# Fitting an antibody to an HPr phosphocarrier protein

A helical phenylalanine, next to a leucine, is the most distinctive residue of this site on an HPr family phosphocarrier protein from Bacillus mesophilus. The binder is an antibody Fv.

Target: MKSGRINAKDMVTIVQTANNFKSSIVLHVENKIVDVKSFLGLTVSLLSKSSPYKLEVHGDDEEVAKKEMKEAFKEYGIEVEV

Starting design: VH: QVQLQESGPGLVKPSETLSLTCTVSGGSISNYRYSWGWIRQPPGKGLEWIGSIFSNEKTLYNPSLKSRVTISVDTSKNQFSLKMNSMTAADTAVYYCARGHLLRVIGPKNIETLVIDYWGQGTLVTVSS VL: QSALTQPPSVSGAPGQRVAISCTGSSANIGAGMGVHWYQQLPRTAPKLLIYGNSNRASGVPDRFSGSQSGTSASLVITGLQPEDEADYFCQSIDVDLIAVVFGTGTKVTVL

Here is the predicted structure of the unmutated complex.
Amino acid sequence: MKSGRINAKDMVTIVQTANNFKSSIVLHVENKIVDVKSFLGLTVSLLSKSSPYKLEVHGDDEEVAKKEMKEAFKEYGIEVEV
Amino acid sequence: QVQLQESGPGLVKPSETLSLTCTVSGGSISNYRYSWGWIRQPPGKGLEWIGSIFSNEKTLYNPSLKSRVTISVDTSKNQFSLKMNSMTAADTAVYYCARGHLLRVIGPKNIETLVIDYWGQGTLVTVSS
Amino acid sequence: QSALTQPPSVSGAPGQRVAISCTGSSANIGAGMGVHWYQQLPRTAPKLLIYGNSNRASGVPDRFSGSQSGTSASLVITGLQPEDEADYFCQSIDVDLIAVVFGTGTKVTVL
């Protein structure tokens, strides 16, 4: 069974990955901003079918964070632009 | 300083729709770090989350109430609202509006998603014939 | 069938220590969701007491402390004062319900 849909447990994994980094990590969805470190905020935003998603990362560890977050979203079928 | 004020009727007849509004002052309802919610407390009982609306206007609802609840926002008035259909005596409660802060995690394995940092004073809604 | 269970009441004399448990599950506290605590004085709205398991909100005395372990959390009041007589609620997020969940509430009585 192939599904592009992300579930709540997948959201926990994405949020936990984001929380490994000190950088600010936000996602732009439908011209709105959501904190990727917020479980409910991220969950409510990714129930939308809109695309594209734009990831914004700022901080001392931002280059590692950008790479890891892009891969984390991709594991669940979500393509983000960095 | 953020302040929340509930307004709406205190008495609702069975089967009718409850309509409450929360006016927010001292801060913008559009800030993505916050969500805006409704919580109720039957007299002498515990707290029950009804639902929340986020800055992108998406909503999450308590699954047990979802079929009869609508939360909406009016950004031009800095207000958000609750509508709850098909009221019964079991819905008699104090209704609070609240601000949820989408706080940062404390430590790498703690996920803080929402803490309620401001509560309205509450408004009693009685469902009676 | 609250997702978070608390004892209905605890009591202590002034100066004593009381502890309030908040028992959750792997779907909420055990999933790494933060636990927050609210104090509700008689006939008032709740107010934030502890957030993120152990952080005191502004103006909260250090005799209030919070902790989390496994699927449970605890609020401890040391040096119990008469003004601490109130209802206390824990709160978290449940990832299966995708919902804010509150504990069943605990009345603290000062003897």
């Amino acid at each position: 069974m192939k599904s592009g849909r992300i579930n709540a447990k997948d959201m926990v994994t994405i949020v936990q990955t984001a929380n490994n980094f000190k950088s600010s990590i936000v996602l732009h969805v439908e011209n709105k901003i959501v904190d990727v470190k917020s479980f409910l905020g991220l969950t409510v935003s990714l129930l939308s079918k809109s695309s594209p998603y734009k990831l914004e990362v700022h901080g001392d560890d931002e280059e590692v964070a950008k790479k890891e977050m892009k891969e984390a979203f991709k594991e669940y079928g979500i393509e983000v632009e960095v | 300083q953020v302040q929340l004020q509930e307004s709406g009727p205190g008495l609702v007849k069975p089967s009718e729709t409850l309509s409450l509004t929360c006016t927010v002052s001292g801060g913008s309802i559009s800030n993505y770090r916050y969500s805006w919610g409704w919580i109720r407390q039957p007299p002498g009982k515990g707290l029950e989350w009804i639902g929340s609306i986020f800055s992108n206007e998406k909503t999450l609802y308590n699954p047990s109430l979802k079929s009869r609840v609508t939360i909406s926002v009016d950004t031009s008035k800095n207000q958000f609202s609750l509508k709850m259909n098909s009221m019964t005596a079991a819905d008699t409660a104090v209704y609070y509006c609240a601000r949820g802060h989408l706080l940062r995690v404390i430590g790498p394995k703690n996920i803080e998603t929402l803490v309620i940092d401001y509560w309205g004073q509450g408004t009693l809604v009685t469902v009676s014939s | 069938q609250s997702a978070l269970t608390q004892p209905p009441s605890v009591s202590g004399a002034p100066g004593q220590r009381v502890a309030i448990s908040c028992t959750g599950s792997s779907a909420n506290i055990g999933a790494g969701m933060g636990v927050h605590w609210y104090q509700q004085l008689p006939r008032t709205a709740p107010k934030l007491l502890i957030y993120g398991n152990s952080n005191r909100a502004s103006g909260v005395p250090d005799r209030f402390s919070g902790s989390q372990s496994g699927t449970s959390a605890s609020l401890v009041i040391t040096g119990l004062q008469p003004e601490d007589e109130a209802d206390y609620f824990c709160q978290s997020i449940d990832v299966d319900l995708i919902a804010v969940v509150f504990g069943t509430g605990t009345k603290v009585t000062v003897l």

Every structure and binding outcome here is computed, not measured. Binder residues are marked HC (heavy chain) or LC (light chain), and unmarked residues are the target's. Numbering is sequential along each chain. Each trial modifies the best design so far and is compared with it.

## Trial 1

Q: What is LC isoleucine 93 to arginine likely to do to binding?

A: Likely diminish it. The isoleucine, in CDR-L3, rests against Phe39 and Leu40, and the variant cannot be placed reliably. This greasy patch probably suits a charge poorly.

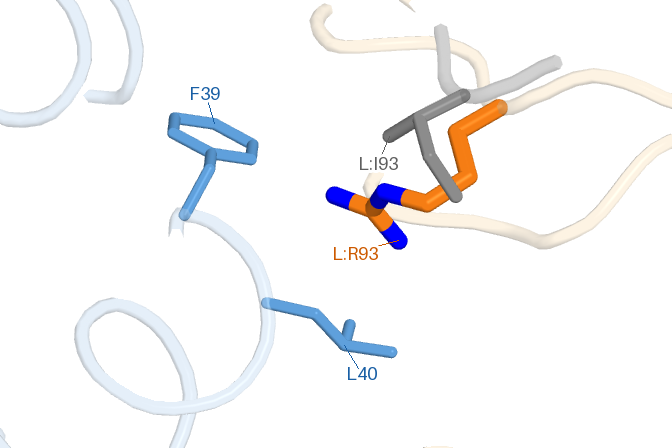
LC isoleucine 93 to arginine beside Phe39 and Leu40, with the old side chain gray, the new one orange and target residues blue. Here and below, any dashes link polar atoms that lie close in one sampled model; only those that persist from model to model count as bonds in the text.

## Trial 2

Q: Would HC isoleucine 111 to threonine hurt the binder's grip?

A: No, predicted binding holds steady. The CDR-H3 isoleucine packs against Val15 and Gln16, while threonine only grazes Val15, Asn19 and Lys37. That packing seems dispensable.

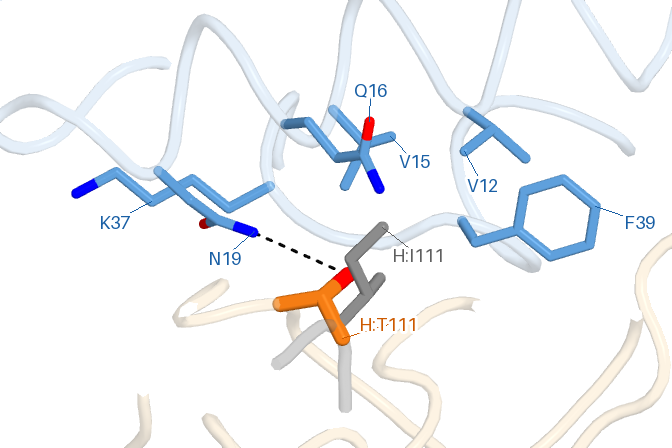
HC isoleucine 111 to threonine, near Val15, Gln16 and Asn19.

## Trial 3

Q: Is affinity gained or lost with HC tyrosine 32 to methionine, leucine 60 to phenylalanine, asparagine 110 to arginine and leucine 114 to isoleucine?

A: Neither, by prediction. The binder shifts, and HC Phe60 meets Thr43 and Val44 where leucine met Leu40 and Val44. HC Met32 gives up Ile33, HC Ile114 loosens on Leu40, and HC Arg110 merely brushes Lys37. New contacts with Leu46 may offset the losses.

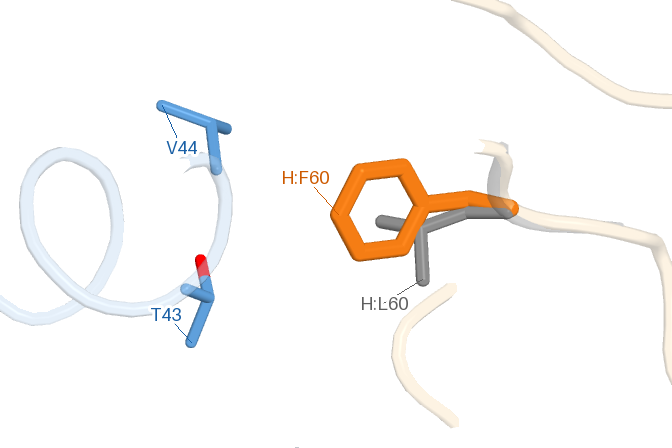
HC leucine 60 to phenylalanine beside Thr43 and Val44, with the old binder overlaid on the new pose.

## Trial 4

Q: With HC asparagine 110 to arginine and LC valine 95 to leucine, how would the binder fare?

A: Likely on par. HC Arg110 makes a backbone hydrogen bond with Asn19, which asparagine only skimmed. LC Leu95 covers Val12 and Phe39 as valine did, so its extra bulk finds no new partner.

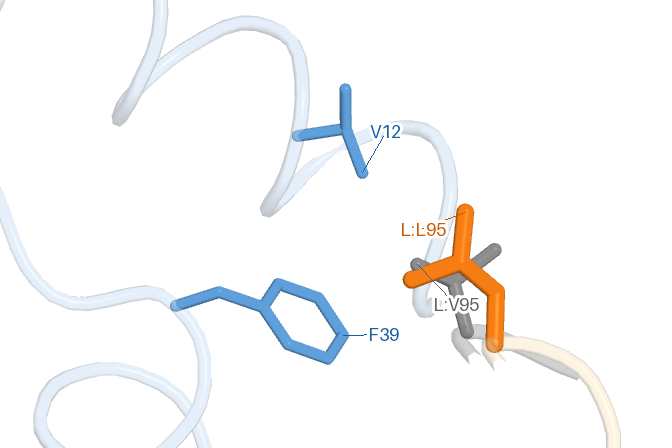
LC valine 95 to leucine beside Val12 and Phe39.

## Trial 5

Q: In what direction, if any, would HC asparagine 56 to isoleucine and LC isoleucine 93 to leucine move binding?

A: It is predicted to stay put. The pose shifts, and HC position 56, in CDR-H2, loses Lys32 and its hydrogen bond to Ser45. LC Leu93 keeps Leu40 but leaves Phe39. The contacts do not explain why these losses are tolerated.

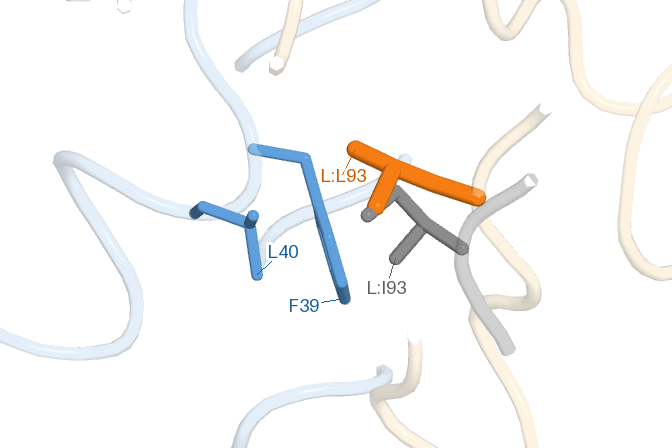
LC isoleucine 93 to leucine beside Phe39 and Leu40.

## Trial 6

Q: What are HC phenylalanine 54 to isoleucine and threonine 113 to leucine likely to do?

A: Likely nothing. Isoleucine covers Leu40, Gly41 and Val44 as the ring did, suggesting that a nonpolar side chain need not be aromatic here. HC position 113 stays off the target.

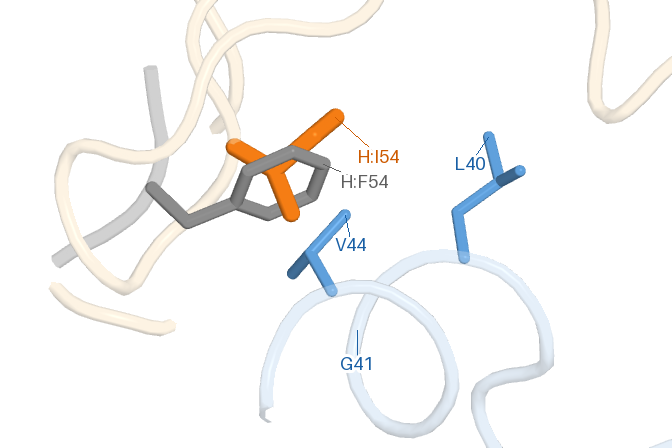
HC phenylalanine 54 to isoleucine beside Leu40, Gly41 and Val44.

## Trial 7

Q: Would LC valine 95 to alanine weaken the grip?

A: No, modelled binding is about the same. Alanine lets go of Val12 but still reaches Phe39, so size appears to matter little here.

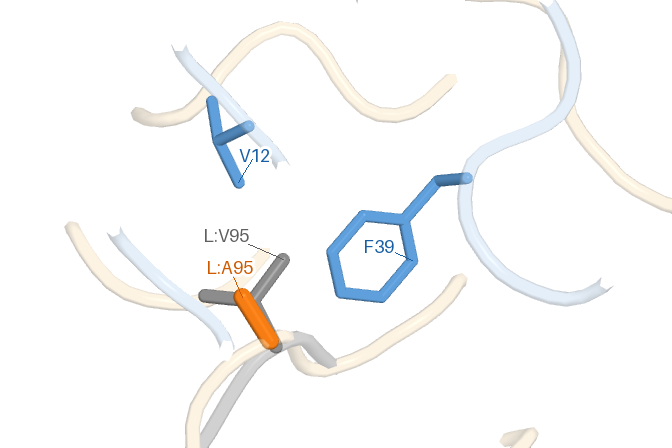
LC valine 95 to alanine beside Val12 and Phe39.

## Trial 8

Q: Do HC phenylalanine 54 to proline and LC isoleucine 98 to glutamate raise or lower affinity?

A: They lower predicted affinity, and no dependable pose emerges. Proline may distort the loop over Leu40, Gly41 and Val44, while glutamate brings a charge to where isoleucine lay against Ala8 and Thr43. Either could be responsible.

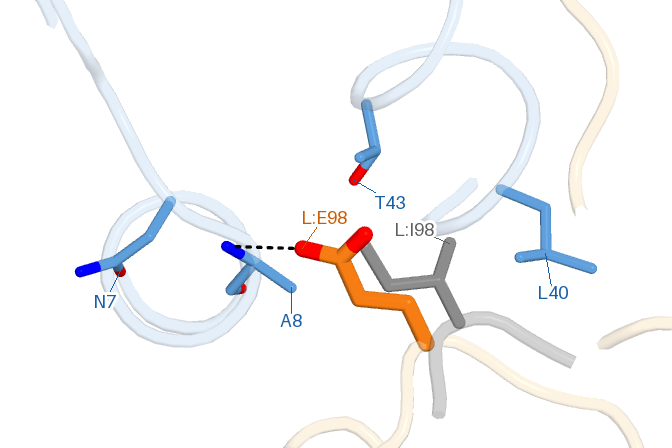
LC isoleucine 98 to glutamate, near Ala8, Leu40 and Thr43.

## Trial 9

Q: How would the binder fare with HC lysine 58 to arginine, leucine 102 to threonine and leucine 114 to glutamate, plus LC aspartate 96 to tryptophan?

A: Likely far better, and all four are carried forward. HC Arg58 keeps lysine's contact with Val44 and forms a salt bridge with Glu30. HC Thr102 hydrogen-bonds to Asp35 and lies against Lys37, where leucine only grazed Ser38. LC position 96 remains out of contact.

HC Leu114 simply packed against Leu40, but glutamate adds hydrogen bonds to Ser38 and the backbone of Phe39 and Leu40. These two begin a helix, where free backbone NH groups typically welcome a carboxylate. That is a plausible contribution, though no replacement is isolated here.

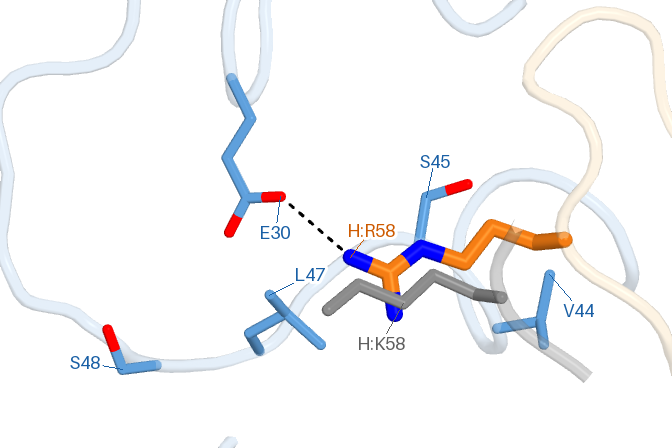
HC lysine 58 to arginine, near Glu30, Val44 and Ser48.

## Trial 10

Q: Which way would HC tyrosine 32 to leucine move binding?

A: Downward, by prediction, so tyrosine stays. In CDR-H1, leucine retains Val26, Ile33 and Asp35 and even adds Val34, so the contacts do not explain the drop. A flat ring may fit this strand surface better.

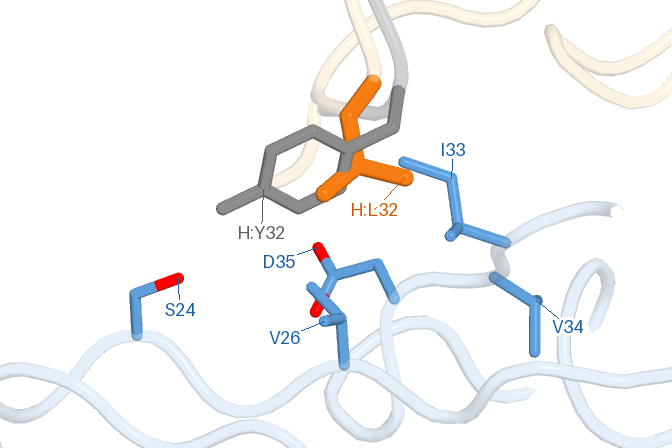
HC tyrosine 32 to leucine beside Val26, Ile33, Val34 and Asp35.

## Trial 11

Q: What is HC asparagine 56 to leucine likely to do?

A: Likely enhance binding, and it is kept. Leucine drops the hydrogen bond to Ser45 and only brushes Lys32. However, HC Ser55 now bonds to the Ile33 backbone, and HC Arg58 trades Glu30 for the Val29 backbone. The gain probably comes through these neighbours. Isoleucine brought no such gain in trial 5, in a different design, so greasiness alone seems insufficient.

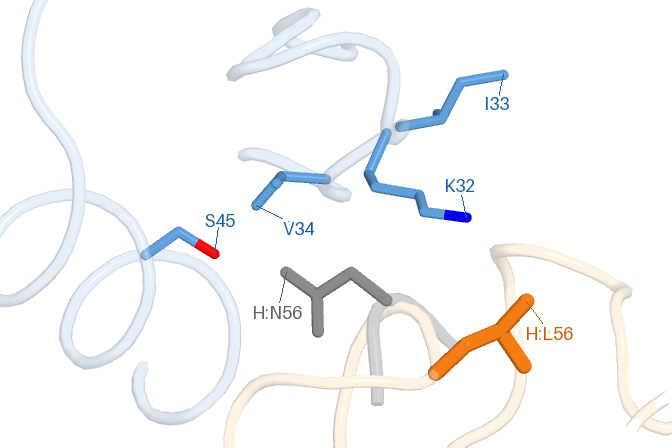
HC asparagine 56 to leucine, near Lys32, Ile33 and Ser45.

## Trial 12

Q: Would HC tyrosine 32 to leucine, arginine 58 to valine and leucine 60 to glutamate, with LC isoleucine 93 to tyrosine, hurt the grip?

A: Yes, predicted binding is far weaker, with no trustworthy pose. Valine cannot reproduce arginine's hydrogen bonds to Val29 and Ser45, and glutamate puts a charge where leucine met Leu40 and Val44. The packing on Ile33 and Phe39 may suffer too, so no single replacement can be blamed.

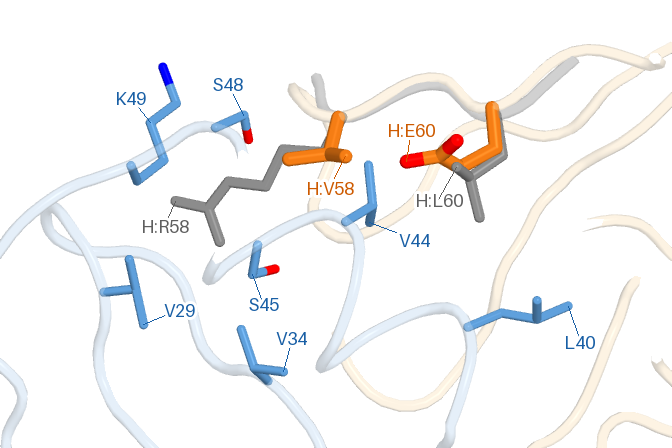
HC arginine 58 to valine and leucine 60 to glutamate near Val29, Leu40, Val44 and Ser45, with the variant overlaid on the earlier pose.

## Trial 13

Q: Does HC arginine 58 to lysine gain or lose affinity?

A: It loses a great deal of predicted affinity. Arginine bonds to Ser45 and the Val29 backbone while packing against Val29, Lys32, Val44, Ser45 and Lys49. Lysine keeps only Val44 and pairs with Glu30. Since the charge is unchanged, arginine's broad guanidinium group, with its several hydrogen-bond donors, is probably what counts.

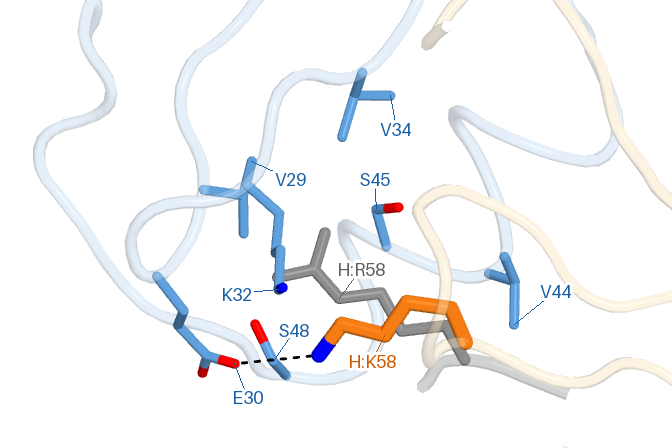
HC arginine 58 to lysine, near Val29, Glu30, Val44 and Ser45.

## Trial 14

Q: How would the binder fare with HC serine 55 to arginine and arginine 104 to tyrosine?

A: Likely far worse. HC Tyr104 removes a like charge near Lys37 and settles against Phe21 and Lys22, which looks helpful. But HC Arg55 abandons serine's bond to Ile33 and takes over the Val29 backbone, while HC Arg58 turns to Glu30. That displacement may be the cost, though neither replacement is tested alone.

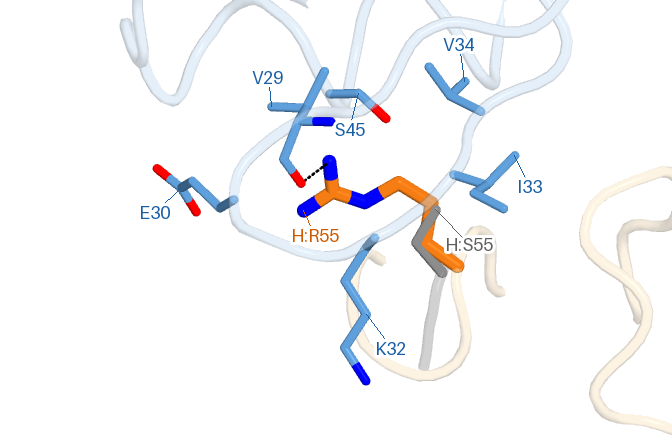
HC serine 55 to arginine, near Val29, Lys32 and Ile33.

## Trial 15

Q: In what direction would HC asparagine 110 to tyrosine and isoleucine 111 to glutamine move binding?

A: Upward, by prediction, and both are kept. Tyrosine packs against Phe21 and Lys22, replacing a hydrogen bond to the Phe21 backbone. Glutamine, like isoleucine, only skims Asn19. New backbone hydrogen bonds join HC Glu112 to Asn19 and LC Gly32 to Gln16, so the loops may be better seated, although HC Thr102 loses its bond to Asp35.

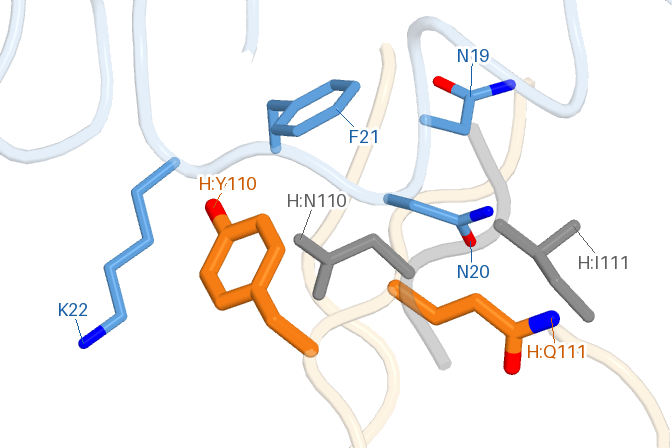
HC asparagine 110 to tyrosine and isoleucine 111 to glutamine near Asn19, Phe21 and Lys22, with the old binder overlaid on the new pose.

## Trial 16

Q: What is HC tyrosine 110 to glutamine likely to do?

A: Likely nothing, and tyrosine stays. Glutamine leaves Phe21 and Lys22, and HC Glu112 releases Asn19. Perhaps in compensation, HC Thr102 bonds to Asp35 again and HC Arg104 to the Lys22 backbone. The ring appears optional.

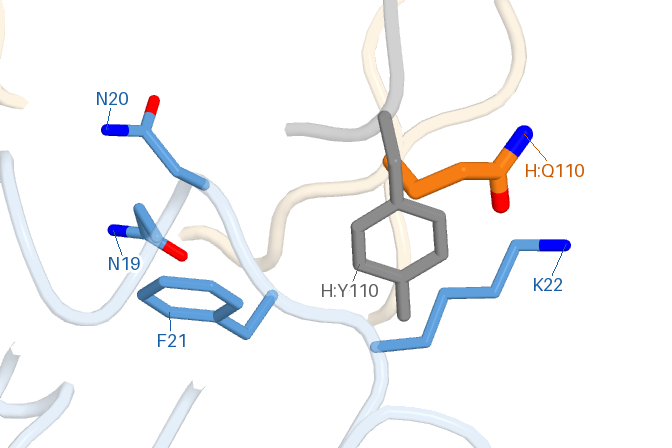
HC tyrosine 110 to glutamine, near Asn19, Phe21 and Lys22.

## Trial 17

Q: Would HC tyrosine 110 to glutamine and glutamate 114 to leucine, with LC valine 95 to threonine and isoleucine 98 to leucine, hurt the grip?

A: Yes, modelled binding falls sharply. LC Thr95 keeps Val12 and Phe39, and LC Leu98 adds Ala8 and Phe39 to Thr43. HC Gln110 loses contact but was tolerated alone. Suspicion falls on HC Leu114, which forfeits glutamate's hydrogen bonds to Ser38, Phe39 and Leu40, although HC Arg58 also slips off Val29.

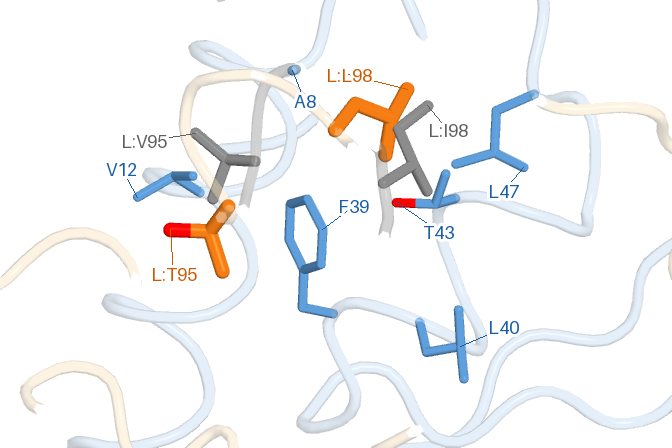
LC isoleucine 98 to leucine and valine 95 to threonine, near Ala8, Val12, Phe39 and Thr43.

## The resulting design

The best design is that of trial 15, which combines the replacements of trials 9, 11 and 15. It is predicted to bind far better than the start, with a confidently modelled interface.

Final design: VH: QVQLQESGPGLVKPSETLSLTCTVSGGSISNYRYSWGWIRQPPGKGLEWIGSIFSLERTLYNPSLKSRVTISVDTSKNQFSLKMNSMTAADTAVYYCARGHTLRVIGPKYQETEVIDYWGQGTLVTVSS VL: QSALTQPPSVSGAPGQRVAISCTGSSANIGAGMGVHWYQQLPRTAPKLLIYGNSNRASGVPDRFSGSQSGTSASLVITGLQPEDEADYFCQSIDVWLIAVVFGTGTKVTVL

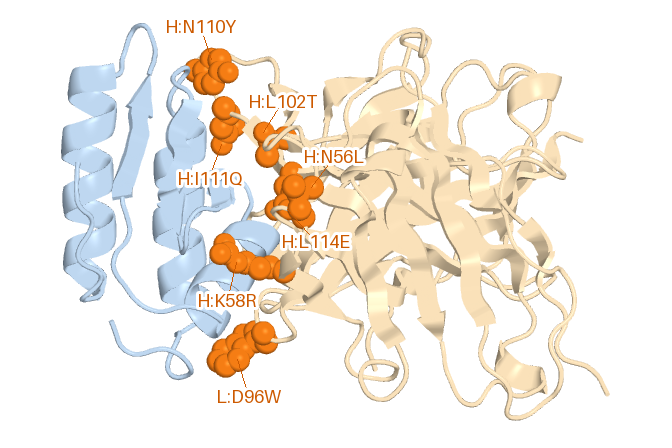
The whole final complex, with the target pale blue, the binder pale orange and side chains that differ from the start as orange spheres.

## What this target wants

The predictions favor nonpolar cover for Phe39, Leu40 and Val44, supplied by HC Phe54, HC Leu60, LC Met33, LC Ile93 and LC Val95, with some latitude in size and shape.

Around that patch, they favor precisely placed polar groups. Arginine at HC position 58, reaching Val29 and Ser45, has the clearest support. Glutamate at HC position 114, bonding to the start of the Phe39 helix, also looks important, though it only ever changes alongside other residues. Tyrosine is preferred to leucine at HC position 32, and leucine to asparagine at HC position 56. HC positions 110 and 111 are more forgiving.

The predictions discourage arginine at LC position 93 and lysine in place of HC Arg58. With less certainty, they also discourage glutamate at HC position 60 or LC position 98, proline at HC position 54, and a long side chain at HC position 55 that competes for Val29.